# Nanobody variants against a Chryseobacterium T9SS sorting domain protein

The target was a T9SS type A sorting domain-containing protein from Chryseobacterium.

Target sequence: MFSIHHNPANDVILIDTPEKMKEVNIYSVSGQKAITSQETGINIQSLSSDLYFVKITTLNQAFIRLLKKRKSTFFKGAF

Starting nanobody, numbered sequentially along the chain: QVQLQESGGGLVQPGGSLRLSCAASGFTFSNYVDSWVRQAPGEGREWVSDITSRGGITYYADSVKGRFTIARDNVKNTLYLLMDSLKSDDTAVYYCARALYPPGSEPIIAYWGQGTQVTVSS

All structures and binding effects described here were computed, and none was measured.

## Step 1: Y59→E

Y59→E in the binder's CDR2 was expected to reduce affinity. The tyrosine had lain against target F2 and R65 and hydrogen-bonded to the F2 backbone. The variant could not be placed reliably, suggesting that a negative charge near R65 was no substitute for aromatic packing.

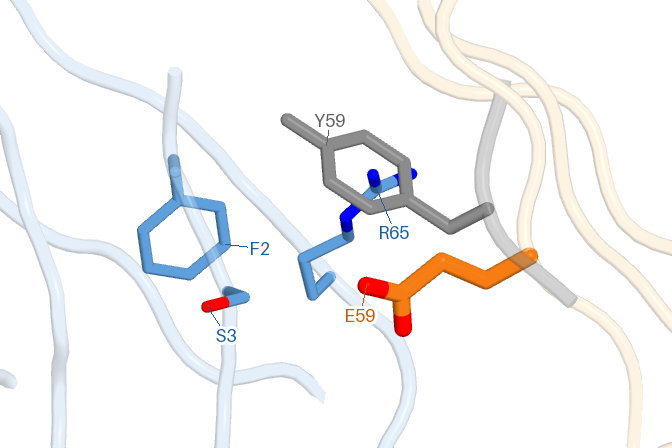
Y59→E near target F2, S3 and R65, with the old side chain gray, the new one orange and target residues blue. Dashes in these pictures mark polar contacts in a single prediction; the text follows the consensus of the predictions, so the two can differ.

## Step 2: S105→A

S105→A in CDR3 left predicted binding about the same and was not kept. Serine had only grazed target K55, and alanine made no lasting contact, so the hydroxyl appeared to contribute little.

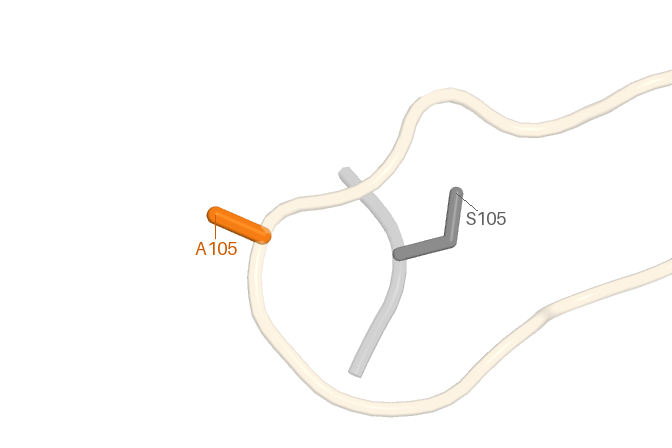
S105→A, with the old binder laid onto the new pose and no target residue close enough to draw.

## Step 3: D50→N and I108→P

Combining D50→N in CDR2 with I108→P in CDR3 gave a predicted loss. Binder D50 had formed a salt bridge with target R65 and a hydrogen bond to the L66 backbone, while I108 had rested against target Y27, F53 and I64. No dependable pose emerged. Either the lost charge or proline's backbone constraint could have been responsible.

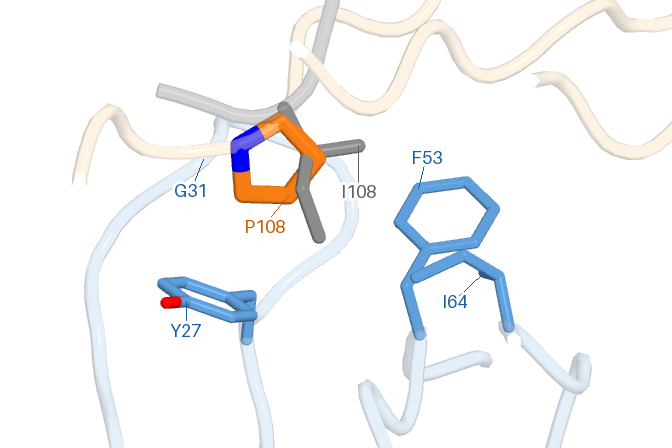
I108→P with target Y27, G31, F53 and I64.

## Step 4: D50→R and Y59→E

The CDR2 pair D50→R and Y59→E was expected to hurt. The binding geometry became uncertain. Arginine replaced the salt-bridge partner of target R65 with a like charge, a plausible source of repulsion, but Y59→E had been unfavorable alone, so arginine's share was unresolved.

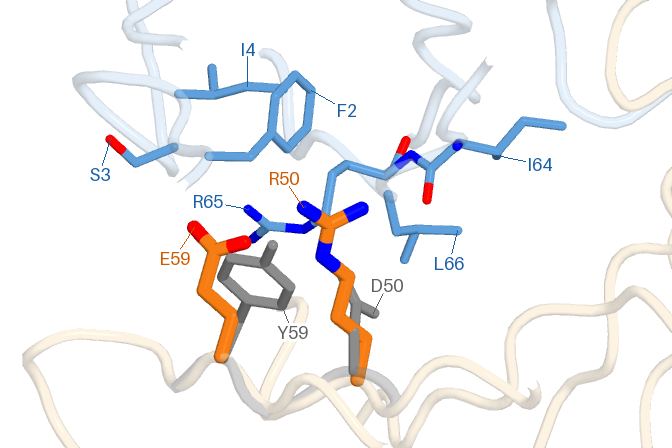
D50→R and Y59→E laid onto the earlier design's pose, near target F2, R65 and L66.

## Step 5: V33→Y, E106→Y and A110→Y

V33→Y in CDR1, with E106→Y and A110→Y in CDR3, was expected to reduce affinity. Binder V33 had contacted target I64, A110 had met target F53, and E106 had skimmed target Y27. The variant lacked a well-defined pose, possibly because tyrosine crowded sites that had held small side chains.

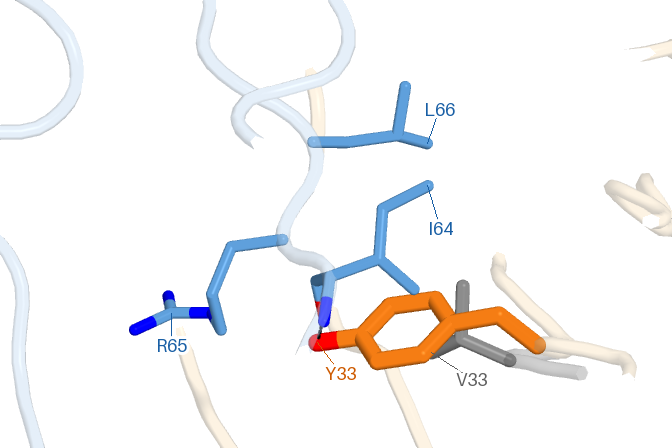
V33→Y beside target I64, R65 and L66.

## Step 6: I57→Y and Y101→L

I57→Y in CDR2 and Y101→L in CDR3 produced a large predicted gain and together entered the baseline. Whereas I57 had made no stable contact, Y57 reached target M1 and F63, and binder T52 also engaged F63. L101 kept the contact with target A62 but lost that with I64. The added aromatic packing seemed the likelier cause, although neither mutation was made alone.

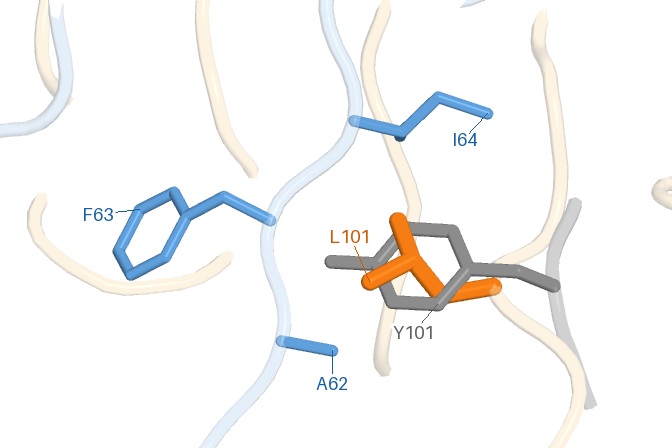
Y101→L beside target A62, F63 and I64.

## Step 7: Y57→K

Y57→K in CDR2 was expected to hurt. Lysine held neither target M1 nor F63, and binder T52 lost F63 as well. This suggested that a broad ring suited the nonpolar patch better than a flexible, charged chain.

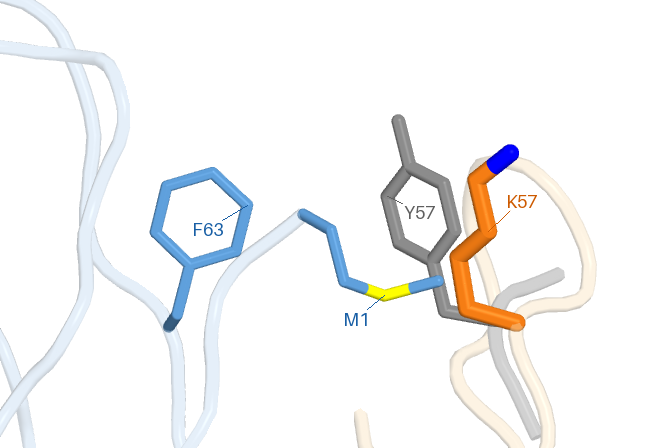
Y57→K with target M1 and F63.

## Step 8: A99→F

A99→F in CDR3 brought a large predicted loss. Alanine's methyl group had sat against F53 on a target strand. With phenylalanine the complex could not be modelled confidently, consistent with too little room for a ring.

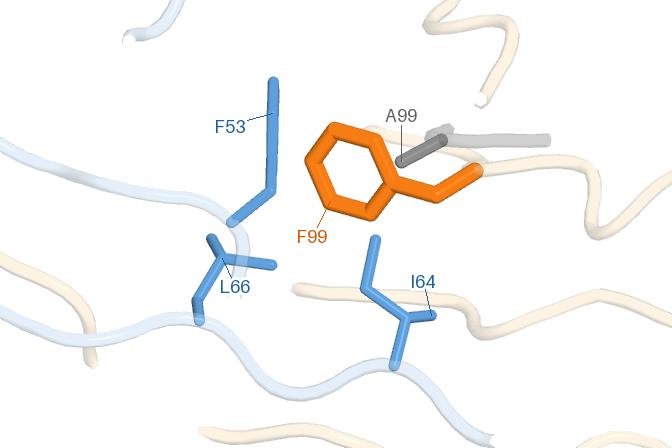
A99→F near target F53, I64 and L66.

## Step 9: D50→E, R54→W and P107→V

D50→E and R54→W in CDR2, with P107→V in CDR3, were expected to reduce affinity sharply. E50 preserved the salt bridge to target R65 and the bond to the L66 backbone, while W54 and V107 lost previously marginal contacts. Binder Y57 gained target F2, but T52 separated from target F63 and L101 from target A62. The longer acid may have shifted its neighbors, though its effect was not isolated.

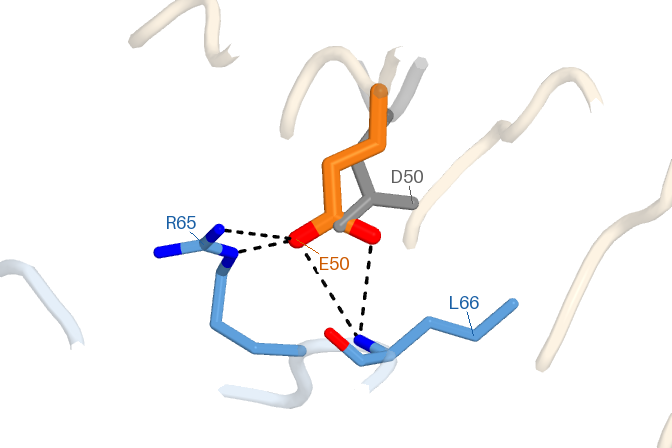
D50→E with target R65 and L66.

## Step 10: N31→M, S35→V and P102→E

N31→M and S35→V in CDR1, together with P102→E in CDR3, gave a predicted loss. Binder position 31 still only brushed target A62, and position 102 remained unengaged. V35 packed more closely against target L66, and binder E106 gained a salt bridge to target K33. These added contacts did not explain the result.

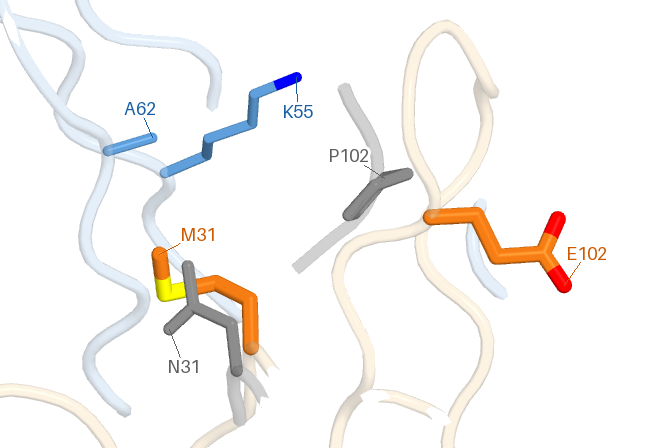
N31→M and P102→E with target K55 and A62.

## Step 11: D50→V, T52→D and P107→N

The combination of D50→V and T52→D in CDR2 with P107→N in CDR3 was expected to hurt. Valine could supply neither the salt bridge to target R65 nor the side-chain bond to the L66 backbone. Binder positions 52 and 57 loosened from target F63, L101 lost target A62, and N107 stayed peripheral. New contacts, including a salt bridge from framework E46 to target R70, apparently did not compensate.

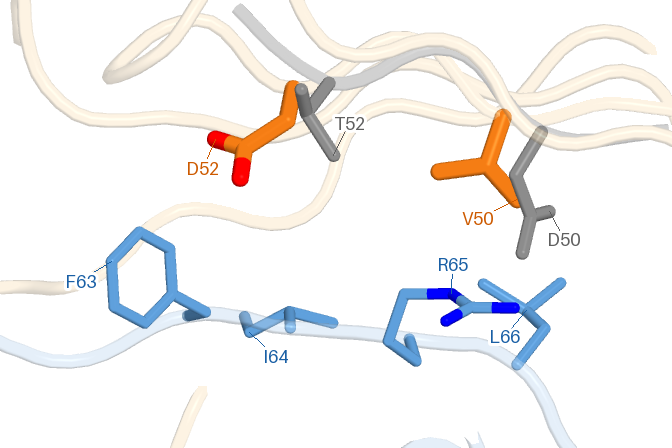
D50→V and T52→D along target F63, I64, R65 and L66.

## Step 12: Y59→Q and I108→W

Y59→Q in CDR2 and I108→W in CDR3 led to a large predicted loss. Glutamine hydrogen-bonded to the backbone of target I4 and L66 but gave up M1 and F2. Tryptophan exchanged target F53 for K55, and framework W112 lost target V29. The lost nonpolar packing may have outweighed the new hydrogen bonds.

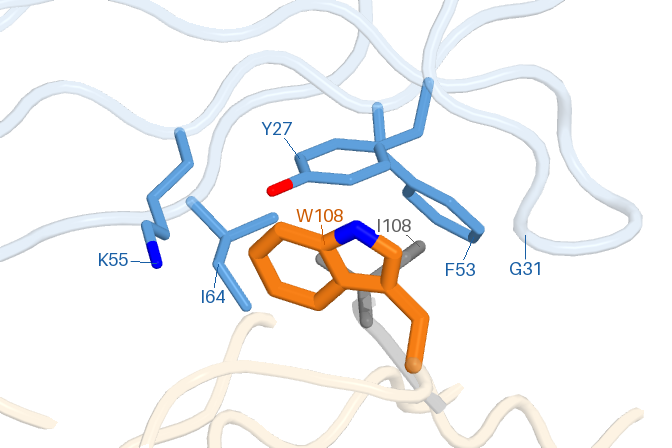
I108→W among target Y27, F53, K55 and I64.

## Step 13: P107→T

P107→T in CDR3 was expected to enhance affinity and joined the baseline. Proline had lightly touched target Y27 and G31, and threonine merely grazed Y27, but neighboring binder E106 gained a salt bridge to target K33. Removing proline's constraint may have let the loop settle more favorably. The same bridge had appeared in step 10, so it did not ensure a gain.

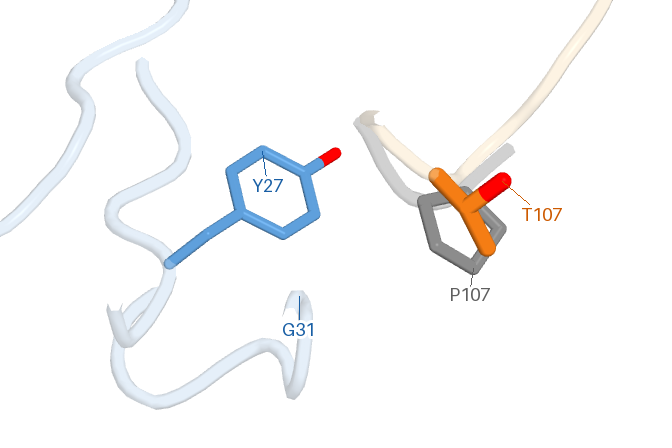
P107→T beside target Y27 and G31.

## Step 14: V33→T, L101→Y and A110→S

V33→T in CDR1, with L101→Y and A110→S in CDR3, was expected to help, and all three were carried forward. T33 stayed against target I64 and added a hydrogen bond to its backbone. S110 likewise retained target F53 while bonding to the V29 backbone. Binder position 101, by now against target K55, kept that contact on reverting to tyrosine, while the E106 salt bridge disappeared. Small hydroxyl side chains plausibly added bonds without disturbing packing, but individual contributions were not separated.

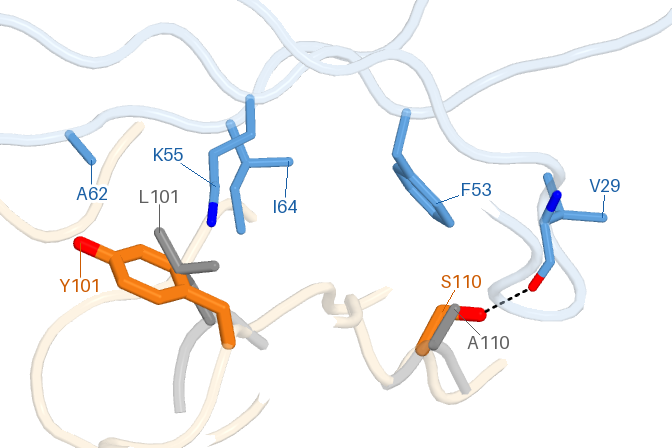
L101→Y and A110→S with target V29, F53, K55, A62 and I64.

## Step 15: A99→F

On the updated baseline, A99→F in CDR3 was expected to hurt severely. Alanine had fitted against target F53 and I64, whereas phenylalanine met F53 and L66. Binder T107 and S110 lost their hydrogen bonds to the backbone of target G31 and V29, respectively, and W112 left V29. As in step 8, excess bulk was the likely problem, here apparently displacing the end of CDR3.

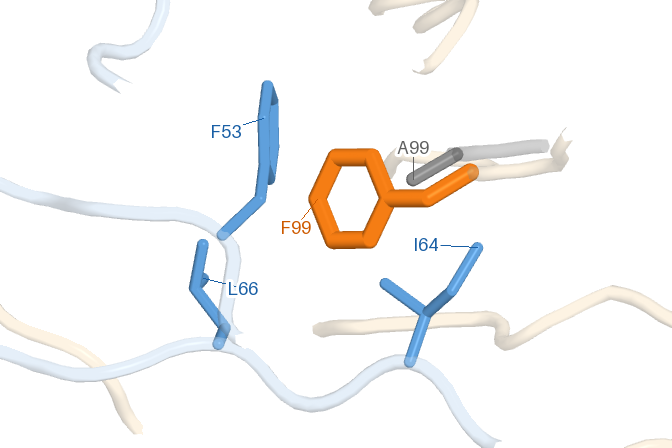
A99→F with target F53, I64 and L66.

## Step 16: D50→Y

D50→Y in CDR2 caused a large predicted loss. Tyrosine lay against target R65 and L66 without aspartate's salt bridge or hydrogen bond. Binder N31 lost its bond to the target A62 backbone, and T52 and R54 lost target F63, although framework W47 gained packing. A ring appeared to be a poor replacement for a compact acid.

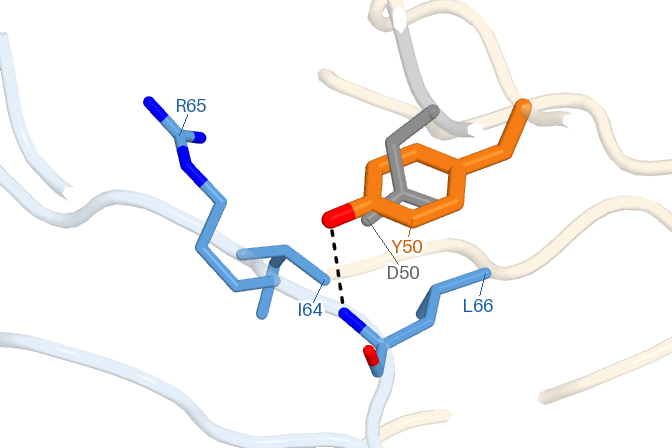
D50→Y beside target I64, R65 and L66.

## Step 17: I108→Y

I108→Y in CDR3 was expected to reduce affinity substantially. Tyrosine retained target Y27 and F53 but traded I64 for G31, while binder W112 gained F53. Isoleucine's branched, nonpolar shape probably fitted across these target strands better, in keeping with the losses for variants carrying proline or tryptophan here.

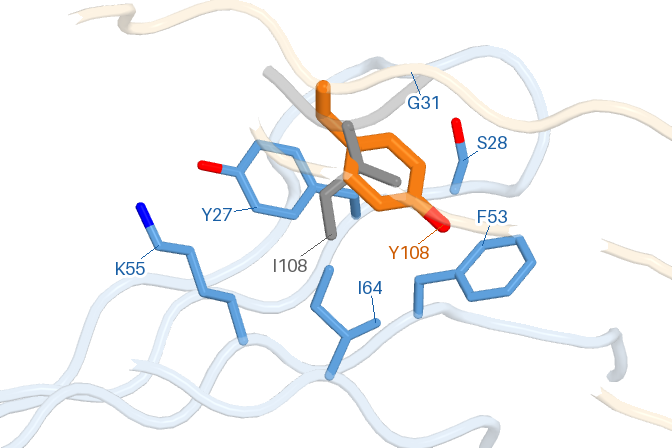
I108→Y among target Y27, G31, F53 and I64.

## Step 18: T33→N and L100→R

T33→N in CDR1 and L100→R in CDR3 resulted in a predicted loss. Asparagine preserved both the packing and the backbone hydrogen bond at target I64, which binder position 100 still scarcely reached. Binder E106 regained its salt bridge to target K33. The contacts offered no clear explanation.

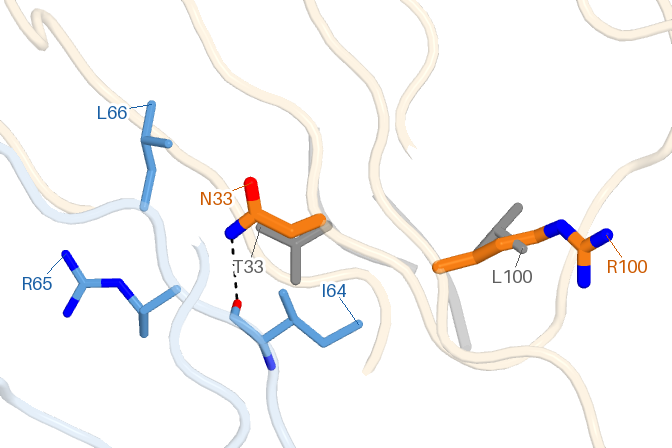
T33→N and L100→R near target I64, R65 and L66.

## Final design and interface preferences

The best design was the baseline from step 14, which carried V33→T, I57→Y, P107→T and A110→S. It had a confidently modelled interface and showed a large predicted gain over the start.

Final sequence: QVQLQESGGGLVQPGGSLRLSCAASGFTFSNYTDSWVRQAPGEGREWVSDITSRGGYTYYADSVKGRFTIARDNVKNTLYLLMDSLKSDDTAVYYCARALYPPGSETIISYWGQGTQVTVSS

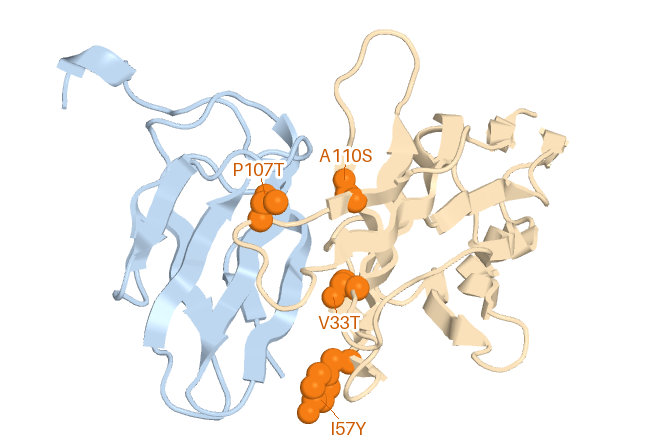
The final complex, with the target pale blue, the binder pale orange and side chains that differ from the start as orange spheres.

In CDR2, the predictions favored a short acid at binder position 50, paired with target R65 and the L66 backbone, and tyrosines at 57 and 59, together covering target M1, F2 and F63. In CDR3, they favored a small alanine at 99 and a branched isoleucine at 108 against target F53 and I64. Small hydroxyl residues at 33, 107 and 110 bonded to the target backbone, although only T107 was introduced alone. Framework V37, R45, W47 and W112, which were never varied, supplied further contacts, including a salt bridge from R45 to the target's own D50.

The predictions disfavored aromatic bulk at binder positions 50, 99 and 108, and the charged replacements tried at 57 and 59. Extra contacts alone did not ensure a predicted gain: the favored designs added packing or hydrogen bonds while preserving the fit around target F53, I64 and R65.